The target was a Sce7726 family protein from Planctomicrobium piriforme.

Target sequence: MDDNHQMRDEDIRSVLLQHIRENHRDSAVIEEMPLLRTGRADIGVVNCSLWGYEIKSERDTLNRLPQQIPFYDAIFDRSIVVVAGSHLRYVRKIVPSHWGIQRAILVDGVVELHHVRKPKLNTKTSSEALVRLVWKNEAVSILRAHGLGGSNGTPLLKVWEQLLRLPKQKLADSVRLALKVRNGCGSASRRVQDGDLRSIEPTPCSRQCLAGLMQLD

Starting minibinder: GLNEEQQRAFAKKVKEEADDPEVFGYAEAYNLEPDKAEGRELIREALELVKNDPKFAEYVALA

Here is the predicted structure of the unmutated complex.
């Protein structure tokens, strides 16, 4: 039986996405999530925490994994590597103990995901990495919500310098809310009436984001 | 493609004017990269990301 050679990255990704959506219903799911500098996560999940998933199918090498780990650890509260069985032994040696491990196996033509090790909370996230997850207009909105200076004309580096004045927990909460609005709320923008800011009507997802921002005072 | 002087000028303009942190990140990586072939590739990736951004049109045209 040649089960592992029939299981591609897309097969693992599809089952993983289904599992995530079933277990994280109120979360934004970001495929190919940009990370620090030139890194990318296969899947990011945003709720009250930030989750990262890296997929290593049979066709992947593990050569890049050691270099990917610091990018994940700088931003994700929990990180999980999902591996084809042939990679499992090497992945255990490569990933830090706080990373979770899931094994993808093919059983009677169906991809199954099995927990090998649950992730632990990562306490080493970096405000410097977190600010790089949001677009400039989102960063400016966070600054305005906290009474800090900045505008869309301000260079991105200067906007980041102001964001770094926030306590890490407040920054992380704000970044997660921005990512949820961008990816999970996907709703039509509201038109602002001229001179009347109270006419702004949040969408159901935007209402949750606005409530969160008002709590970050 | 861009010569080394043009690459440096583009990376500087990205750090001053980019709105997308991903594009900014490629410029940061370029500034840290000692290998000229790898540096050219980082610039190529950044140019692809900004290909429709008018702020960088002059560099996109040179590529």
């Amino acid at each position: 039986m040649d089960d592992n050679h029939q299981m591609r990255d897309e097969d693992i990704r599809s089952v993983l996405l289904q599992h995530i959506r079933e277990n994280h219903r109120d979360s934004a799911v970001i495929e190919e999530m940009p990370l620090l500098r030139t890194g990318r996560a296969d899947i990011g999940v945003v709720n009250c925490s930030l989750w990262g998933y890296e997929i290593k199918s049979e066709r992947d090498t593990l050569n890049r994994l050691p270099q990917q780990i610091p990018f994940y650890d700088a931003i994700f509260d929990r990180s999980i590597v999902v591996v084809a069985g042939s990679h499992l032994r090497y992945v255990r040696k490569i990933v830090p103990s706080h990373w979770g491990i899931q094994r993808a196996i093919l059983v009677d033509g169906v991809v199954e995901l099995h927990h090998v090790r649950k992730p632990k909370l990562n306490t080493k996230t970096s405000s410097e990495a977190l600010v790089r997850l949001v677009w400039k207009n989102e960063a400016v909105s966070i600054l305005r919500a906290h009474g800090l200076g900045g505008s869309n004309g301000t260079p991105l580096l200067k906007v980041w310098e102001q964001l770094l004045r926030l306590p890490k927990q407040k920054l992380a909460d704000s970044v997660r809310l921005a990512l949820k609005v961008r990816n999970g709320c996907g709703s039509a923008s509201r038109r602002v009436q001229d001179g009347d800011l109270r006419s702004i009507e949040p969408t159901p997802c935007s209402r949750q984001c606005l409530a969160g921002l008002m709590q970050l005072d | 493609g861009l010569n080394e002087e043009q690459q440096r000028a583009f990376a500087k303009k990205v750090k001053e004017e980019a709105d997308d942190p991903e594009v900014f990140g490629y410029a940061e990586a370029y500034n840290l990269e000692p290998d000229k072939a790898e540096g050219r590739e980082l610039i190529r990736e950044a140019l692809e990301l900004v290909k429709n951004d008018p702020k960088f049109a002059e560099y996109v045209a040179l590529a």

All structures and binding outcomes described here were computed, not measured.

The first variant carried the binder mutations A18→E + E22→H + E28→Q. A18 had grazed target K136 and L156. E22 had rested on target P34 and formed a salt bridge with R40, while E28 had lain against target R37 and paired with R132. The variant scored far below the starting design, which remained the running best. It could not be placed reliably on the target, possibly because it lacked the acidic partners of target R40 and R132.

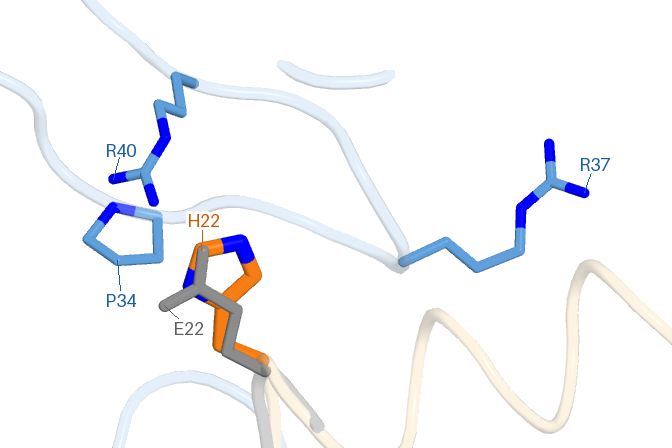
E22→H near target P34, R37 and R40, overlaid on the earlier pose, with the old side chain gray, the new one orange and target residues blue. Here and below, any dashes link polar atoms that lie close in one sampled model; a bond that most other predictions lack is treated as absent in the text.

In D20→P + E22→I + Y26→F, the E22 salt bridge was again involved, along with D20, which had brushed target W135 and L156, and Y26, which had leaned on target T38. This variant was predicted to bind far worse than the running best. No dependable binding geometry emerged. Isoleucine cannot pair with arginine's charge, and proline may have strained the loop.

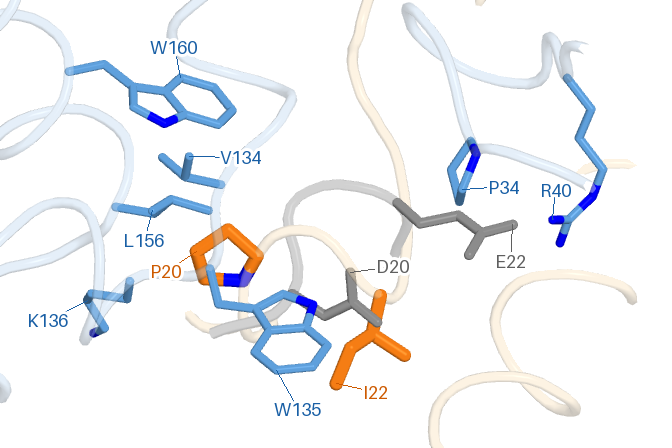
E22→I + D20→P, overlaid on the earlier pose, near target P34, R40, W135 and L156.

E38→K + P54→D altered the binder's third helix and a loop, at positions with no lasting target contact. The variant scored above the starting design and became the running best. Neither new residue engaged the target, although binder D19 shifted its packing from target K136 to W135. The contacts did not clearly explain the gain.

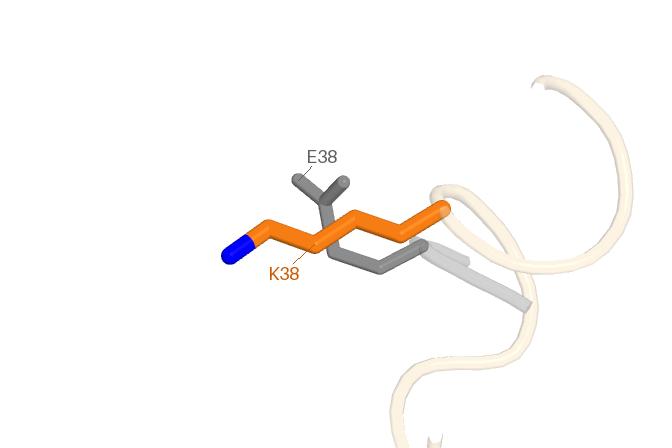
Binder E38→K, with no target residue close enough to draw.

Next came D20→E + L42→Q. In the running best, D20 sat against target W135, and L42, in the third helix, just reached target T38. By the score, the variant was far inferior. E20 left W135 and only skimmed target L156, Q42 made no steady contact, and binder D19 moved its packing back to target K136. The longer glutamate may have fitted poorly beside the tryptophan, though its effect was not isolated.

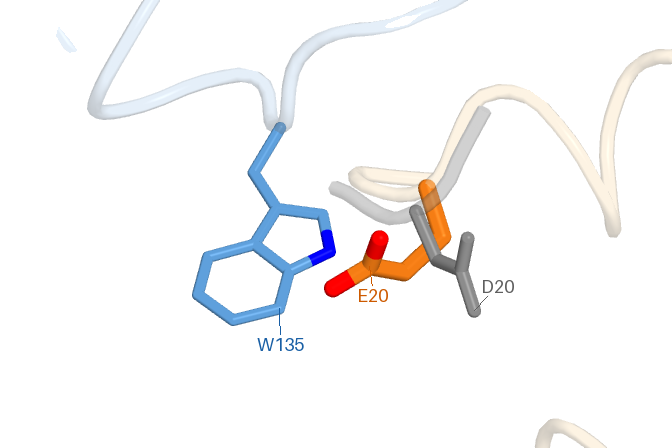
Binder D20→E beside target W135.

K15→Y + D20→S + A29→S changed the same loop residue on target W135, plus K15 in the first helix, which had grazed target P155, and A29 in the second, at the edge of target R37 and T38. Predicted to bind better, this variant became the running best. Y15 packed against target L157, while both serines preserved their predecessors' contacts. An aromatic ring covering a leucine was a plausible source of the gain, but the serines may have contributed.

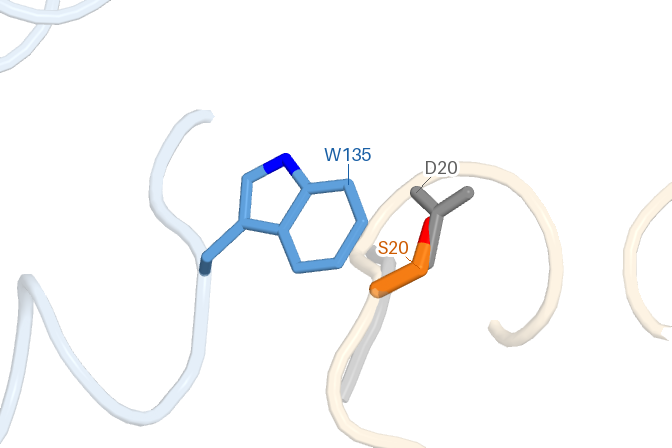
Binder D20→S beside target W135.

A18→G + E22→L replaced the loop alanine near target K136 and L156 and the glutamate that engaged target P34 and R40. The result scored far below the running best. L22 made only glancing contacts, binder D19 and S20 came off target W135, and D19 lost its backbone hydrogen bond to target K136. Loss of the salt bridge and a more flexible loop could both have been responsible.

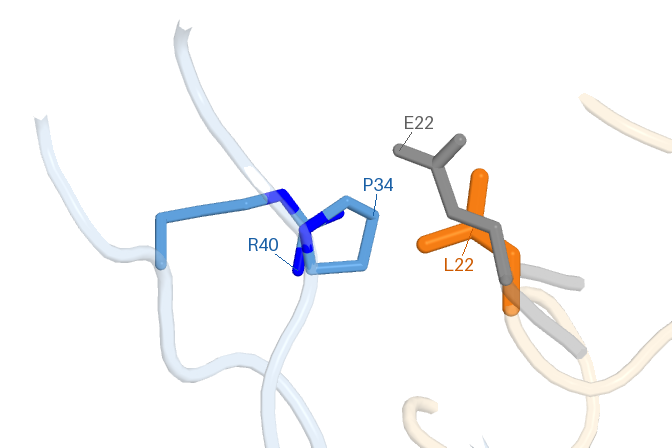
Binder E22→L with target P34 and R40.

P21→M + E22→Q altered the start of the second helix, where P21 had nestled among target L133, V134, W135 and W160, and E22 had paired with target R40. Binding was predicted to be far worse than for the running best, and the modelled placement was uncertain. Methionine may have been too long for the proline's niche, and glutamine lacked the charge for a salt bridge.

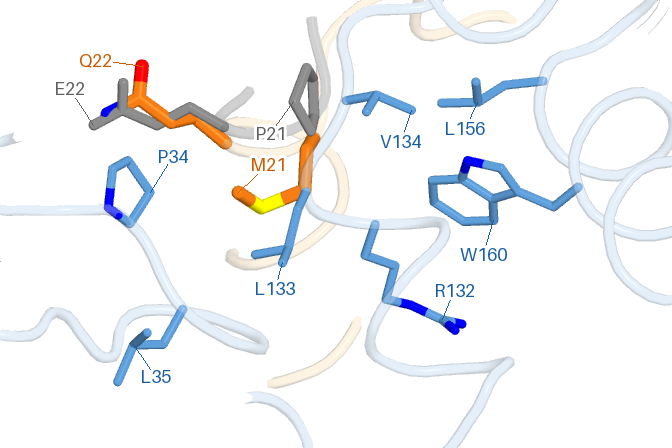
P21→M + E22→Q near target P34, L133, V134 and W160.

The next variant was E17→G + D19→E + L32→V. E17 had lightly touched target K136, and L32 had packed against target R37. D19 had rested on target W135 while holding K136 through a salt bridge and a backbone hydrogen bond. The variant was inferior to the running best by the score. E19 kept the hydrogen bond and lay against K136 but lost the salt bridge and W135; G17 made no steady contact, and V32 scarcely reached R37. Side-chain length may therefore have mattered even where chemistry was conserved.

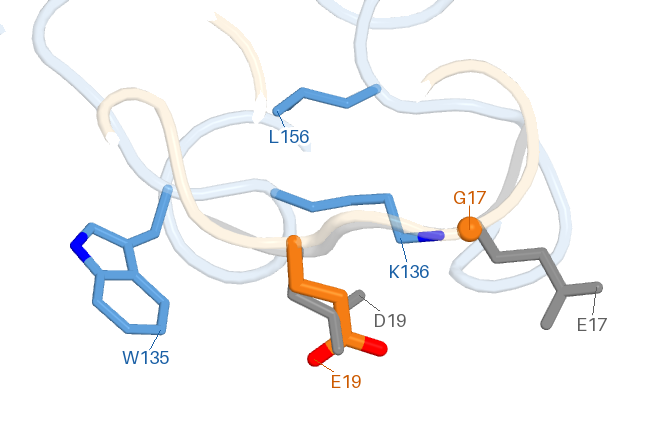
D19→E + E17→G with target W135, K136 and L156.

In E16→K + F24→D, the original glutamate had only skirted target P155, whereas F24 had covered target L156, L157 and W160. This variant scored far below the running best and had no convincing bound arrangement. A carboxylate is costly to bury against leucine and tryptophan, making F24→D the likelier cause.

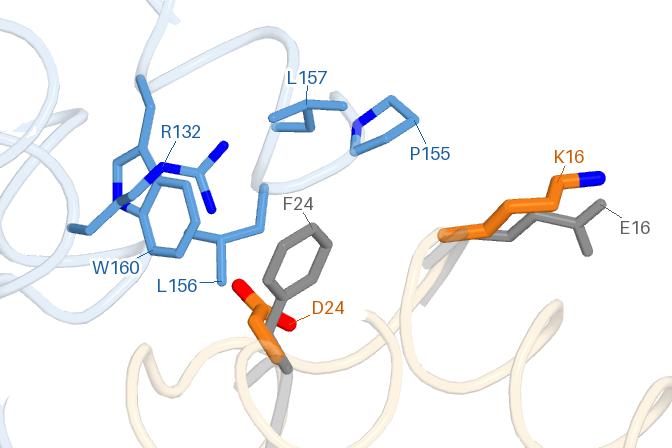
F24→D + E16→K, overlaid on the earlier pose, near target P155, L156, L157 and W160.

Y15→F + D19→Y changed the ring on target L157 and the aspartate at target W135 and K136. The variant was predicted to bind far worse than the running best. Y19 retained the backbone hydrogen bond, packed against target W135, K136 and N137, and hydrogen-bonded to N137. However, the salt bridge was gone, F15 lost steady contact, and binder F24 slipped off target L156. The new contacts apparently did not offset these losses.

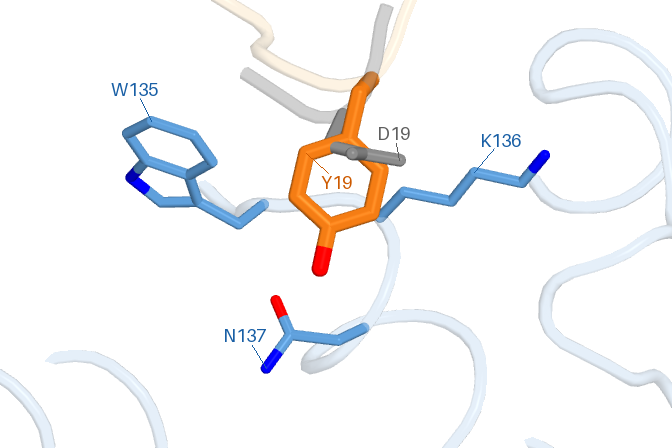
Binder D19→Y with target W135, K136 and N137.

Y15→F + E28→A removed the hydroxyl from the ring on target L157 and shortened the side chain that met target R37 and R132. By the score it was far inferior to the running best, and its position on the target was unresolved. Alanine could form no salt bridge with R132, a likely cost, although Y15→F may also have contributed.

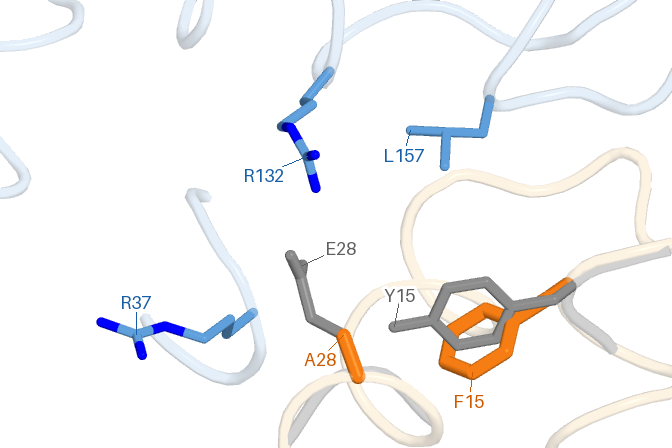
Y15→F + E28→A, overlaid on the earlier pose, with target R37, R132 and L157.

A18→G + F24→W + Y26→F involved the alanine bordering target K136 and L156, the phenylalanine on target L156, L157 and W160, and the tyrosine on target T38. It scored far below the running best. F26 stayed on T38, while W24 gained target V134, W135 and K136 but lost L157. The larger ring may have suited the patch less well despite touching more of it, or the glycine or missing hydroxyl may have been costly.

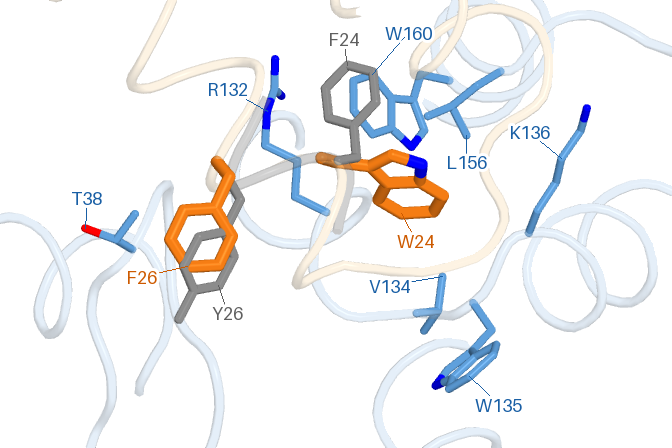
F24→W + Y26→F near target T38, V134, W135, K136, L156 and W160.

E28→Y + L32→H replaced the second-helix residues lying against target R37, of which E28 also paired with target R132. Predicted binding was worse than for the running best. Y28 still lay against R37 but made no salt bridge, and H32 had no persistent contact. Packing at position 28 seemed insufficient to make up for those losses.

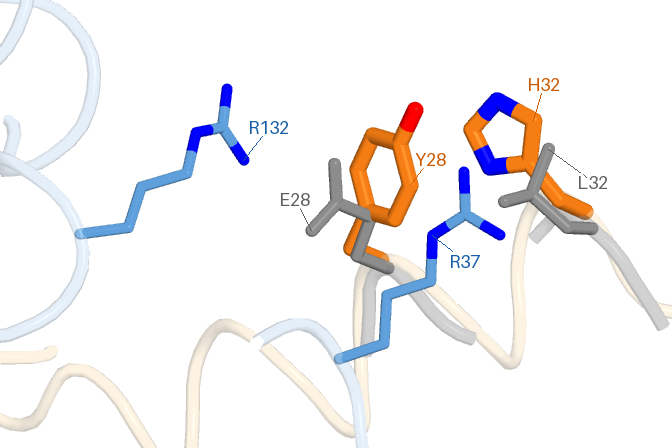
E28→Y + L32→H with target R37 and R132.

E22→Q + F24→N put amides in place of the partner of target R40 and the ring on target L156, L157 and W160. The score rated this variant far inferior to the running best. Q22 merely brushed R40, and N24 retained only W160. The binder loop also lost its packing on target W135 and its backbone hydrogen bond to K136, suggesting that these neighbouring contacts depended on one another.

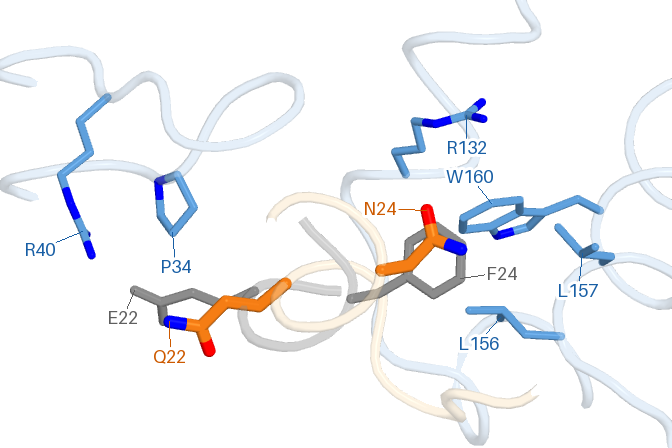
F24→N + E22→Q near target P34, R40, L156, L157 and W160.

E22→N + Y26→E + E28→Q changed the residues facing target R40, T38 and R132, respectively. The variant scored far below the running best and yielded no trustworthy complex. A new negative charge at position 26 apparently could not replace the original salt bridges and the tyrosine's packing.

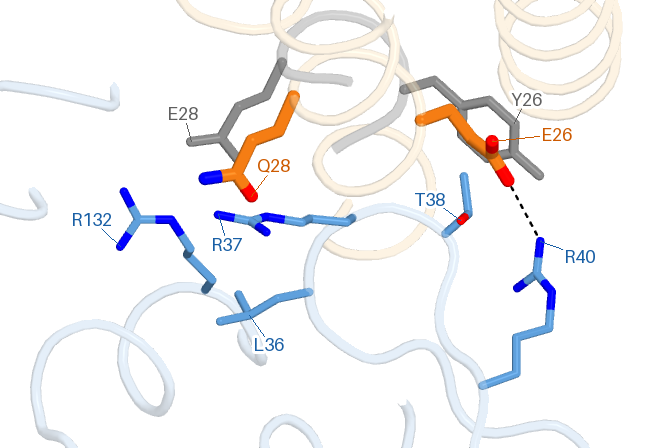
E28→Q + Y26→E near target R37, T38, R40 and R132.

The overall best design carried K15→Y + D20→S + A29→S + E38→K + P54→D. It was predicted to bind far better than the starting design, and its interface was modelled with confidence.

Final sequence: GLNEEQQRAFAKKVYEEADSPEVFGYAESYNLEPDKAKGRELIREALELVKNDDKFAEYVALA

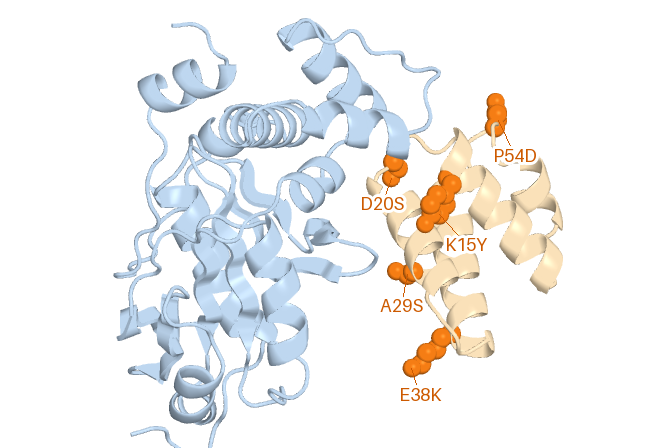
The final complex, with the target pale blue, the binder pale orange and side chains that differ from the start as orange spheres.

The predictions favored a hydrophobic center flanked by well-placed acidic side chains. At the center, compact binder P21 fitted among target L133, V134, W135 and W160, and binder F24 covered target L156, L157 and W160. Around them, binder D19, E22 and E28 paired with target K136, R40 and R132, respectively, with D19 also bonding to the backbone of K136. Binder tyrosines 15 and 26 lay on target L157 and T38, a small residue at 20 on target W135, and leucine 32 on target R37.

The predictions disfavored removing those acidic charges, lengthening binder residues 19 or 20 to glutamate, and replacing F24 with a polar or bulkier residue. Because every variant combined mutations, these preferences remained inferences, best supported where the pattern recurred, as at E22.